# Nanobody mutations against a Bacillota thioesterase

The target is a thioesterase from Bacillota, possibly one domain of it: MDFTIKPNSQGEISEVVVLDNTAIKMGSGKSPVYATPALVALMENAAILACESQLPEGYNTVGIAINVKHLAATPIGLTVTAKATLVEQDRKKLSFKIEAFDDAGKVGEATHDRFIIESAPFLAKAEAKKDLKK

The starting nanobody, numbered sequentially along its chain: QVQLQESGGGLVQSGGSLRLSCAASRNIDNFFIFGWYRQAPGNQRELVASIRRGGSPGYVDSVKGRFTISRDIAENTVYLQMNSLNPEDTAVYYCKGFYRGSSGAEEYWGKGTQVTVSS

This is the structural model for those sequences.
């Protein structure tokens, strides 16, 4: 089954920085600024939005790699926006370039790979690991 | 197809309150982020409040302490309570949801509701 995602497809998503998504609250640092793990999640959300609407029912994607640079801090009350662009597709593997911005400018960038999967068999294979219990 | 429908806009005097509603045609628990945006004449649409599924609401500084975003799962509705309104809050307000269902992820916008704050 071949799925072709439109070349250069884009996705964009924004959120407000709040205590719960800061480094101090998430445990990734001591500062009350937007956490790198939160940025990673937002970047993945942008990539999902760039591609998953083009998949047939029963299919989605899973992240398999992300290489992120978190270049600047964003305090509580500002907005962070992630913008993902599909730059390559190799069969079921989708490769993205992602940039992130706050109100003052660029705060991050990433490369990200996702794999197209069939939802039910993928979950069933993961659940089958429970049969390895004694 | 998911639909988002805003209501509750109108004309209000400075210092007044309005409550905007964003009714969803599907279970709001399948949205992983909701946002309220506003667009004043001549400006770009700006995010003013957001709430992630299972997370705390976030507000930009210009509305913090005056606006409250909330979810009512039983009513499939997201709200924006706006208190202490001033003329600078005059805009068309839009709700936006990022839906992830069995067929992938999509974003949906409401059609907007006008809020006008007179001095």
């Amino acid at each position: 089954m071949d799925f072709t995602i439109k070349p250069n497809s884009q996705g964009e998503i924004s959120e407000v920085v709040v205590l719960d998504n800061t480094a101090i609250k998430m445990g990734s640092g001591k500062s009350p600024v937007y956490a790198t793990p939160a940025l990673v999640a937002l970047m993945e959300n942008a990539a999902i939005l760039a591609c998953e609407s083009q998949l047939p029912e029963g299919y989605n994607t899973v992240g398999i790699a992300i290489n992120v640079k978190h270049l600047a801090a964003t305090p509580i009350g500002l907005t962070v926006t992630a913008k993902a662009t599909l730059v390559e597709q190799d069969r079921k593997k989708l490769s993205f370039k992602i940039e992130a911005f706050d109100d003052a400018g660029k705060v991050g960038e990433a490369t990200h790979d996702r794999f197209i999967i069939e939802s039910a068999p993928f979950l069933a294979k993961a659940e089958a690991k429970k049969d390895l219990k004694k | 197809q998911v639909q988002l429908q805003e209501s509750g806009g109108g004309l209000v005097q400075s210092g007044g309150s309005l409550r905007l509603s964003c009714a969803a045609s599907r279970n709001i628990d399948n949205f992983f982020i909701f946002g309220w945006y506003r667009q004043a004449p001549g400006n770009q649409r700006e995010l003013v409040a957001s709430i992630r599924r299972g997370g705390s609401p976030g507000y930009v500084d210009s509305v913090k302490g005056r606006f409250t975003i909330s979810r009512d799962i039983a009513e499939n509705t997201v709200y924006l309570q706006m208190n202490s309104l001033n003329p600078e809050d005059t805009a068309v307000y839009y709700c936006k949801g990022f839906y992830r269902g069995s067929s992938g992820a999509e974003e949906y916008w409401g059609k907007g509701t006008q809020v006008t704050v007179s001095s």

All structures and outcomes here come from computational prediction, not from experiment.

1. Problem: Binder Arg52, in CDR2, forms a salt bridge with target Glu15 and a hydrogen bond with target Asn45. What does R52L do?

Solution: Predicted affinity falls sharply, and the mutant cannot be placed reliably on the target. Leucine can make neither polar interaction, which probably explains the loss. The starting nanobody remains the working design.

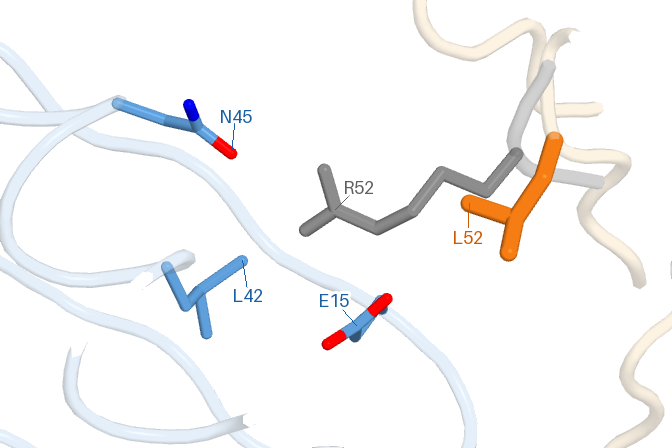
R52L is overlaid on the earlier pose near target Glu15, Leu42 and Asn45, with the old side chain gray, the new one orange and target residues blue. Here and below, any dashes link polar atoms that lie close in one sampled model; the text follows the consensus of the predictions, so the two can differ.

2. Problem: In CDR3, binder Ser103 rests against target Glu57. Does S103G matter?

Solution: The mutation is predicted to be tolerated, but is not kept. Glycine only grazes target Glu52, Leu55 and Glu57, while binder Glu106 trades packing for a hydrogen bond with target Ser53. The side chain at 103 seems dispensable.

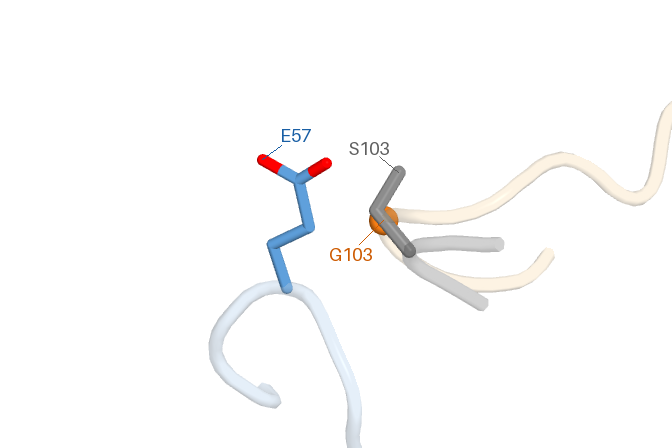
S103G is shown beside target Glu57.

3. Problem: Binder Ile33, in CDR1, lies against target Ile13. What follows from I33E?

Solution: Predicted affinity is far lower, so Ile33 stays. No dependable binding geometry emerges. A carboxylate is probably a poor partner for hydrophobic Ile13, especially with target Glu15 nearby.

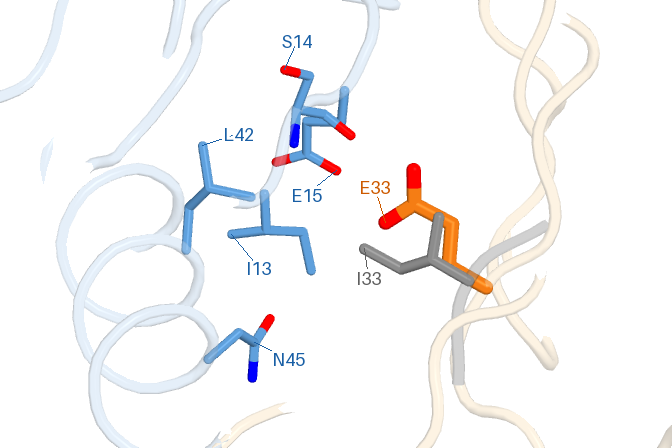
I33E is overlaid on the earlier pose near target Ile13, Glu15 and Asn45.

4. Problem: Binder Tyr59, in CDR2, lightly touches target Val16 and Gly77. How does Y59I fare?

Solution: Predicted affinity rises, and this mutant becomes the working design. Ile59 is just as peripheral, but binder Val60 now meets target Val16, and binder Asp61 settles against target Gly77 with a hydrogen bond between their backbones. The smaller side chain may let the neighboring framework approach.

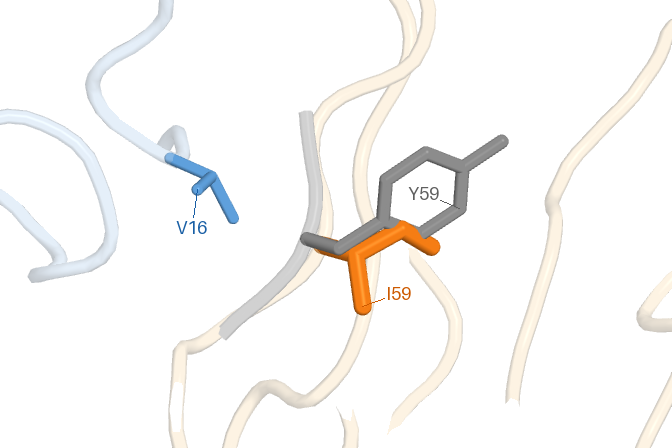
Y59I is shown with target Val16.

5. Problem: Binder Gly104, in CDR3, skims target Glu52 and Tyr59. What is the effect of G104S?

Solution: It is predicted to be damaging and is dropped. Serine keeps only a faint contact with Glu52. The loop may need glycine's backbone freedom.

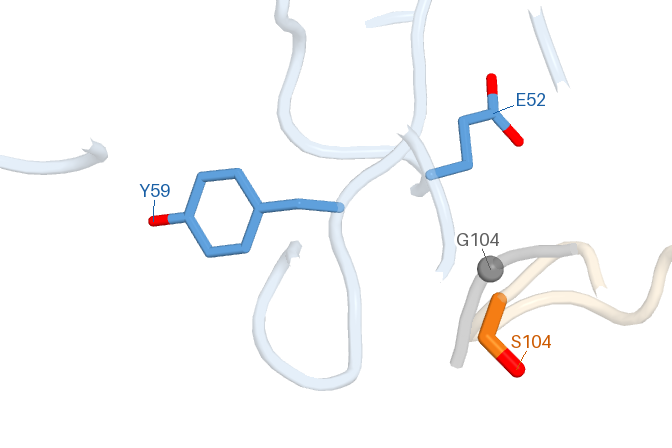
G104S appears with target Glu52 and Tyr59.

6. Problem: Binder Pro57, in CDR2, just reaches target Val18. What happens with P57L?

Solution: Predicted affinity is lower, and proline is retained. Leucine makes the same marginal contact, so the contacts offer no explanation. Proline's rigidity may help shape the loop.

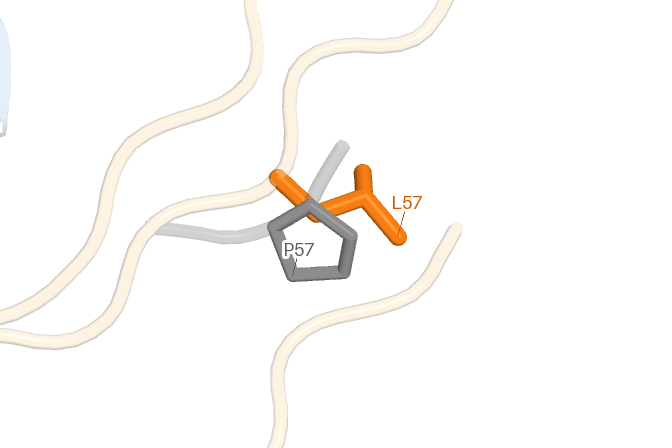
P57L is shown with no target residue close enough to draw.

7. Problem: Binder Arg52 bonds with target Glu15 and Asn45, while Glu107 in CDR3 brushes target Glu12 and Leu49. What do R52T and E107Q do together?

Solution: Predicted affinity falls steeply, no reliable complex is modelled, and neither mutation is kept. Losing arginine is the likely cause, given mutant 1, although E107Q may contribute.

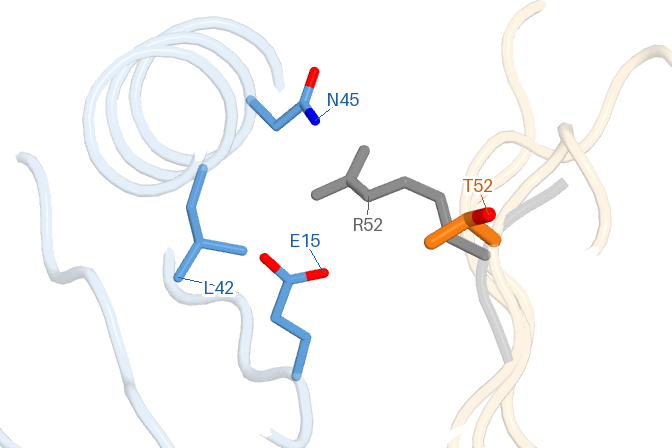
R52T is shown with target Glu15, Leu42 and Asn45.

8. Problem: Binder Ile33 contacts target Ile13, and binder Ser103 contacts target Glu57. How does I33F with S103I compare with the working design?

Solution: The pair is predicted to be severely damaging and is discarded. Phe33 spreads across target Ile13, Ser14 and Glu15, and binder Ser56 gains packing with target Asp20. However, Ile103 finds no stable partner, and binder Arg52 loses its hydrogen bond to target Asn45. The ring may crowd Arg52, but the two mutations' effects cannot be separated.

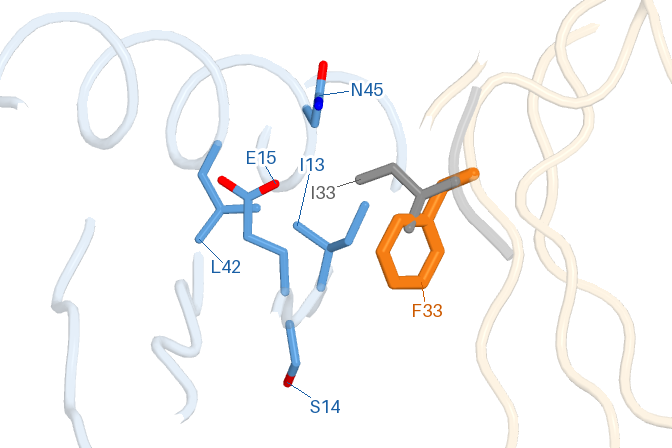
I33F appears with target Ile13, Ser14, Glu15 and Asn45.

9. Problem: In CDR3, binder Phe98 sits against target Ile13, Asn45 and Leu49, and binder Glu106 against target Ser53. What comes of F98Y with E106Q?

Solution: Predicted affinity is higher, and both mutations enter the working design. Tyr98 retains Ile13 and Leu49, while Gln106 only grazes target Leu49 and Ser53. Binder Phe32 gains packing with target Ile13 and Leu49, and binder Ala105 with target Ile48, though binder Ser103 loosens from target Glu57. Better hydrophobic packing or less negative charge near an acidic surface could be responsible; neither mutation can be credited alone.

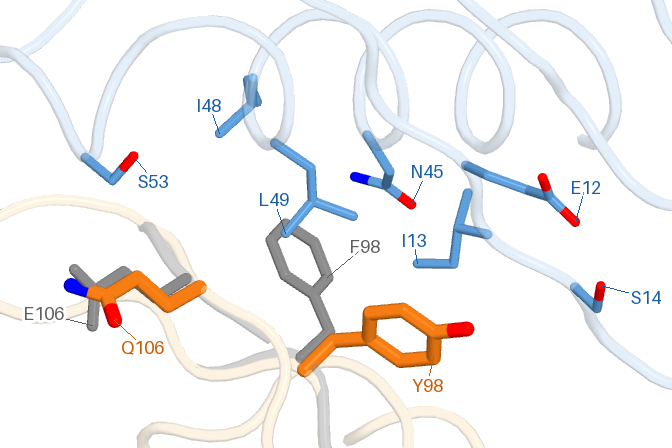
F98Y and E106Q are shown with target Ile13, Asn45, Ile48, Leu49 and Ser53.

10. Problem: Binder Ile33 makes a hydrophobic contact with target Ile13. What does I33R do?

Solution: Predicted affinity is much lower, and the mutant is set aside. Arg33 still touches Ile13 and adds a salt bridge to target Glu15 and a hydrogen bond to target Asn45. Yet binder Arg52 loses its own bridge to Glu15, and binder Phe32 leaves Ile13. The new arginine appears to compete with the existing one.

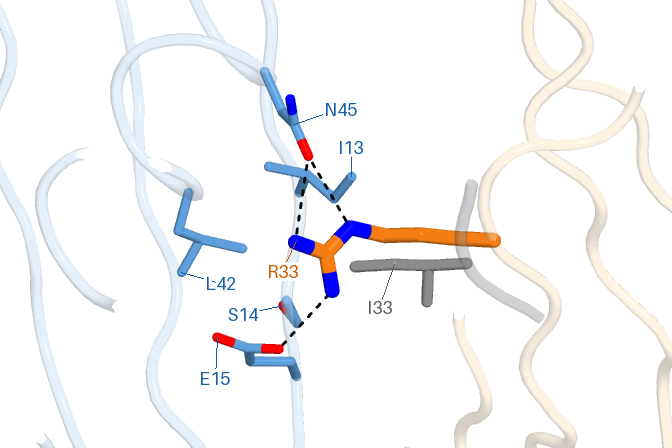
I33R is shown among target Ile13, Glu15 and Asn45.

11. Problem: Binder Ser50, in CDR2, hydrogen-bonds to the backbone of target Val16. How does S50V fare?

Solution: It is predicted to be very damaging, so serine stays. Valine lies against target Glu15 and Val16 but has no hydroxyl to offer. Binder Leu47 and Val60 lose target Thr79 and Val16, respectively, and binder Ser56 exchanges a backbone hydrogen bond to target Asp20 for packing. This target strand seems to need a small polar partner.

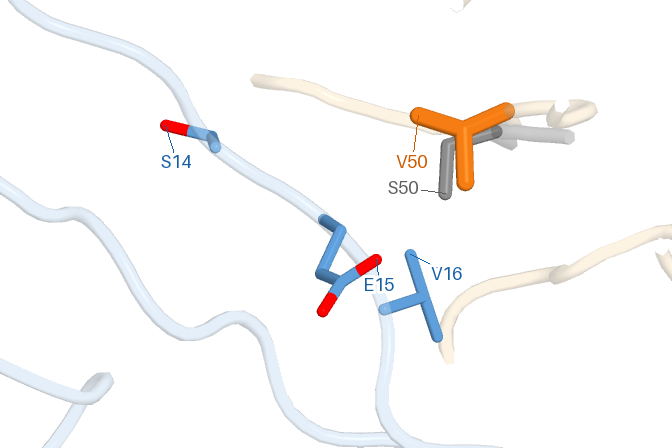
S50V appears with target Ser14, Glu15 and Val16.

12. Problem: Binder Phe34, in CDR1, has no consistent target contact, whereas binder Arg52 engages target Glu15 and Asn45. What results from F34H with R52L?

Solution: Predicted affinity falls a long way, and the pair is dropped. Both new residues touch target Ile13, and Leu52 also meets Glu15, without arginine's polar bonds. Binder Phe32, Ser56 and Val60 lose interactions with target Leu49, Asp20 and Val16, respectively. Mutant 1 suggests that R52L could account for the decline.

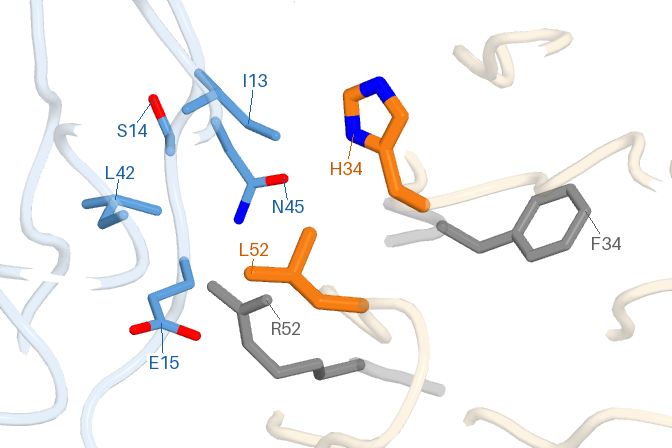
F34H and R52L are shown with target Ile13, Glu15 and Asn45.

13. Problem: In CDR3, binder Ser102 skims target Glu57, Gly58 and Tyr59, and binder Ser103 skims target Glu52, Ser53 and Glu57. What do S102A and S103T change?

Solution: Predicted affinity is about the same, and the working design stands. Both new side chains lean on Glu57, a contact that apparently adds little.

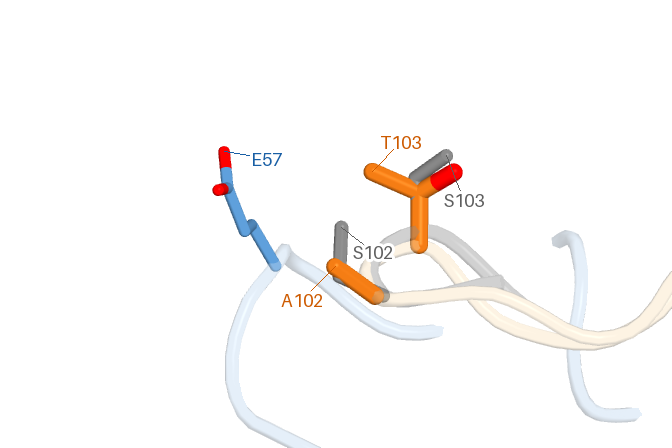
S102A and S103T appear beside target Glu57.

14. Problem: Binder Gly104 now lightly contacts target Glu52 and Ser53. What is the effect of G104R?

Solution: Predicted affinity falls, so glycine remains. Arginine lies along Glu52 and hydrogen-bonds to the backbone of target Leu55. Binder Ala105 gains a backbone hydrogen bond to Glu52 but loses target Ile48. As with serine, adding a side chain may disturb the loop's preferred shape.

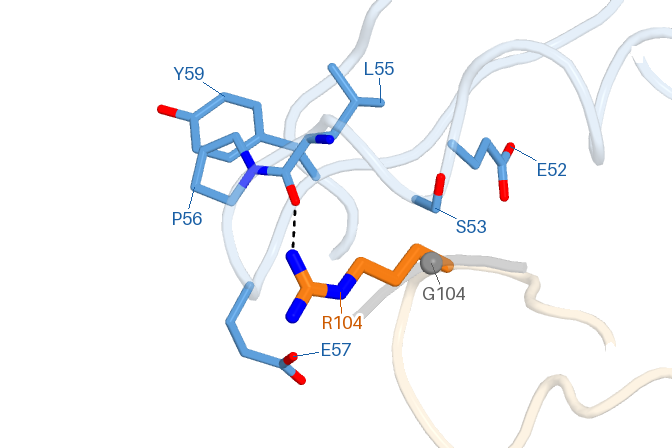
G104R is shown with target Glu52, Ser53 and Leu55.

15. Problem: Binder Ser50 bonds to the backbone of target Val16, and binder Tyr98 rests on target Ile13 and Leu49. What happens with S50T and Y98R?

Solution: Predicted affinity is far lower, with no trustworthy placement on the target, and neither mutation is kept. Threonine's extra methyl group may crowd the strand, or arginine may suit the hydrophobic patch poorly. This mutant cannot distinguish the two.

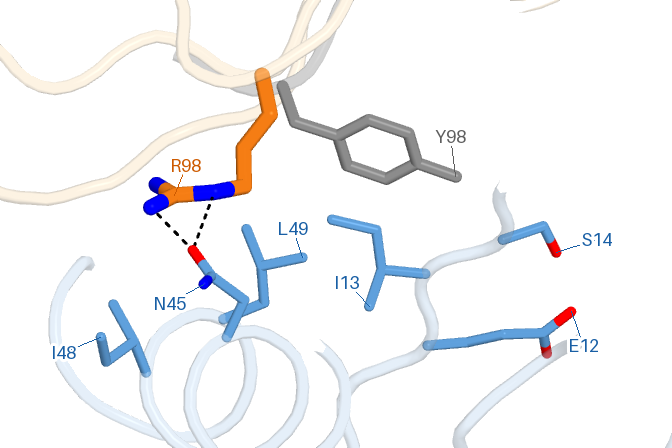
Y98R appears with target Ile13, Asn45 and Leu49.

The best design carries Y59I, F98Y and E106Q, with a confidently modelled interface and far higher predicted affinity than the start: QVQLQESGGGLVQSGGSLRLSCAASRNIDNFFIFGWYRQAPGNQRELVASIRRGGSPGIVDSVKGRFTISRDIAENTVYLQMNSLNPEDTAVYYCKGYYRGSSGAQEYWGKGTQVTVSS

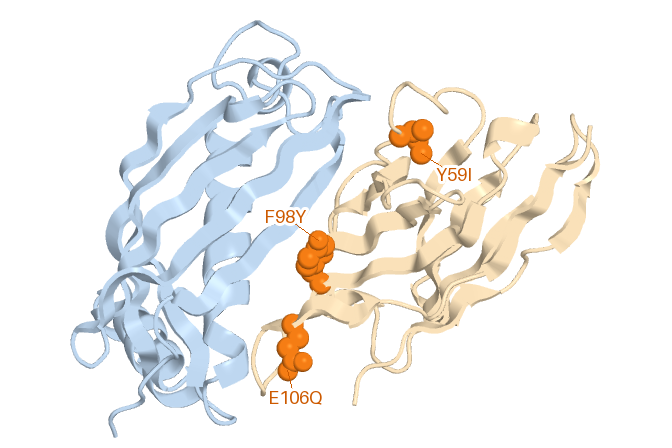
The final complex shows the target in pale blue, the binder in pale orange and the mutated side chains as orange spheres.

Against this target, the predictions favor polar anchors beside a hydrophobic patch. The anchors are arginine at binder position 52, for target Glu15 and Asn45, and serine at 50, for the target Val16 backbone. The patch around target Ile13 and Leu49 suits a medium aliphatic side chain at binder position 33 and aromatic rings at 32 and 98. Isoleucine at 59 is favored, as is Tyr98 paired with Gln106. Binder Leu47, Ser56, Val60, Asp61, Arg100 and Ala105 extend the modelled interface, although they, like Phe32, are untested.

The predictions disfavor replacing binder Arg52, Ser50, Pro57 or Gly104, and placing charge, or possibly extra bulk, at 33. Small side chains at 102 and 103 appear interchangeable. They also warn against adding contacts at the expense of the existing anchors.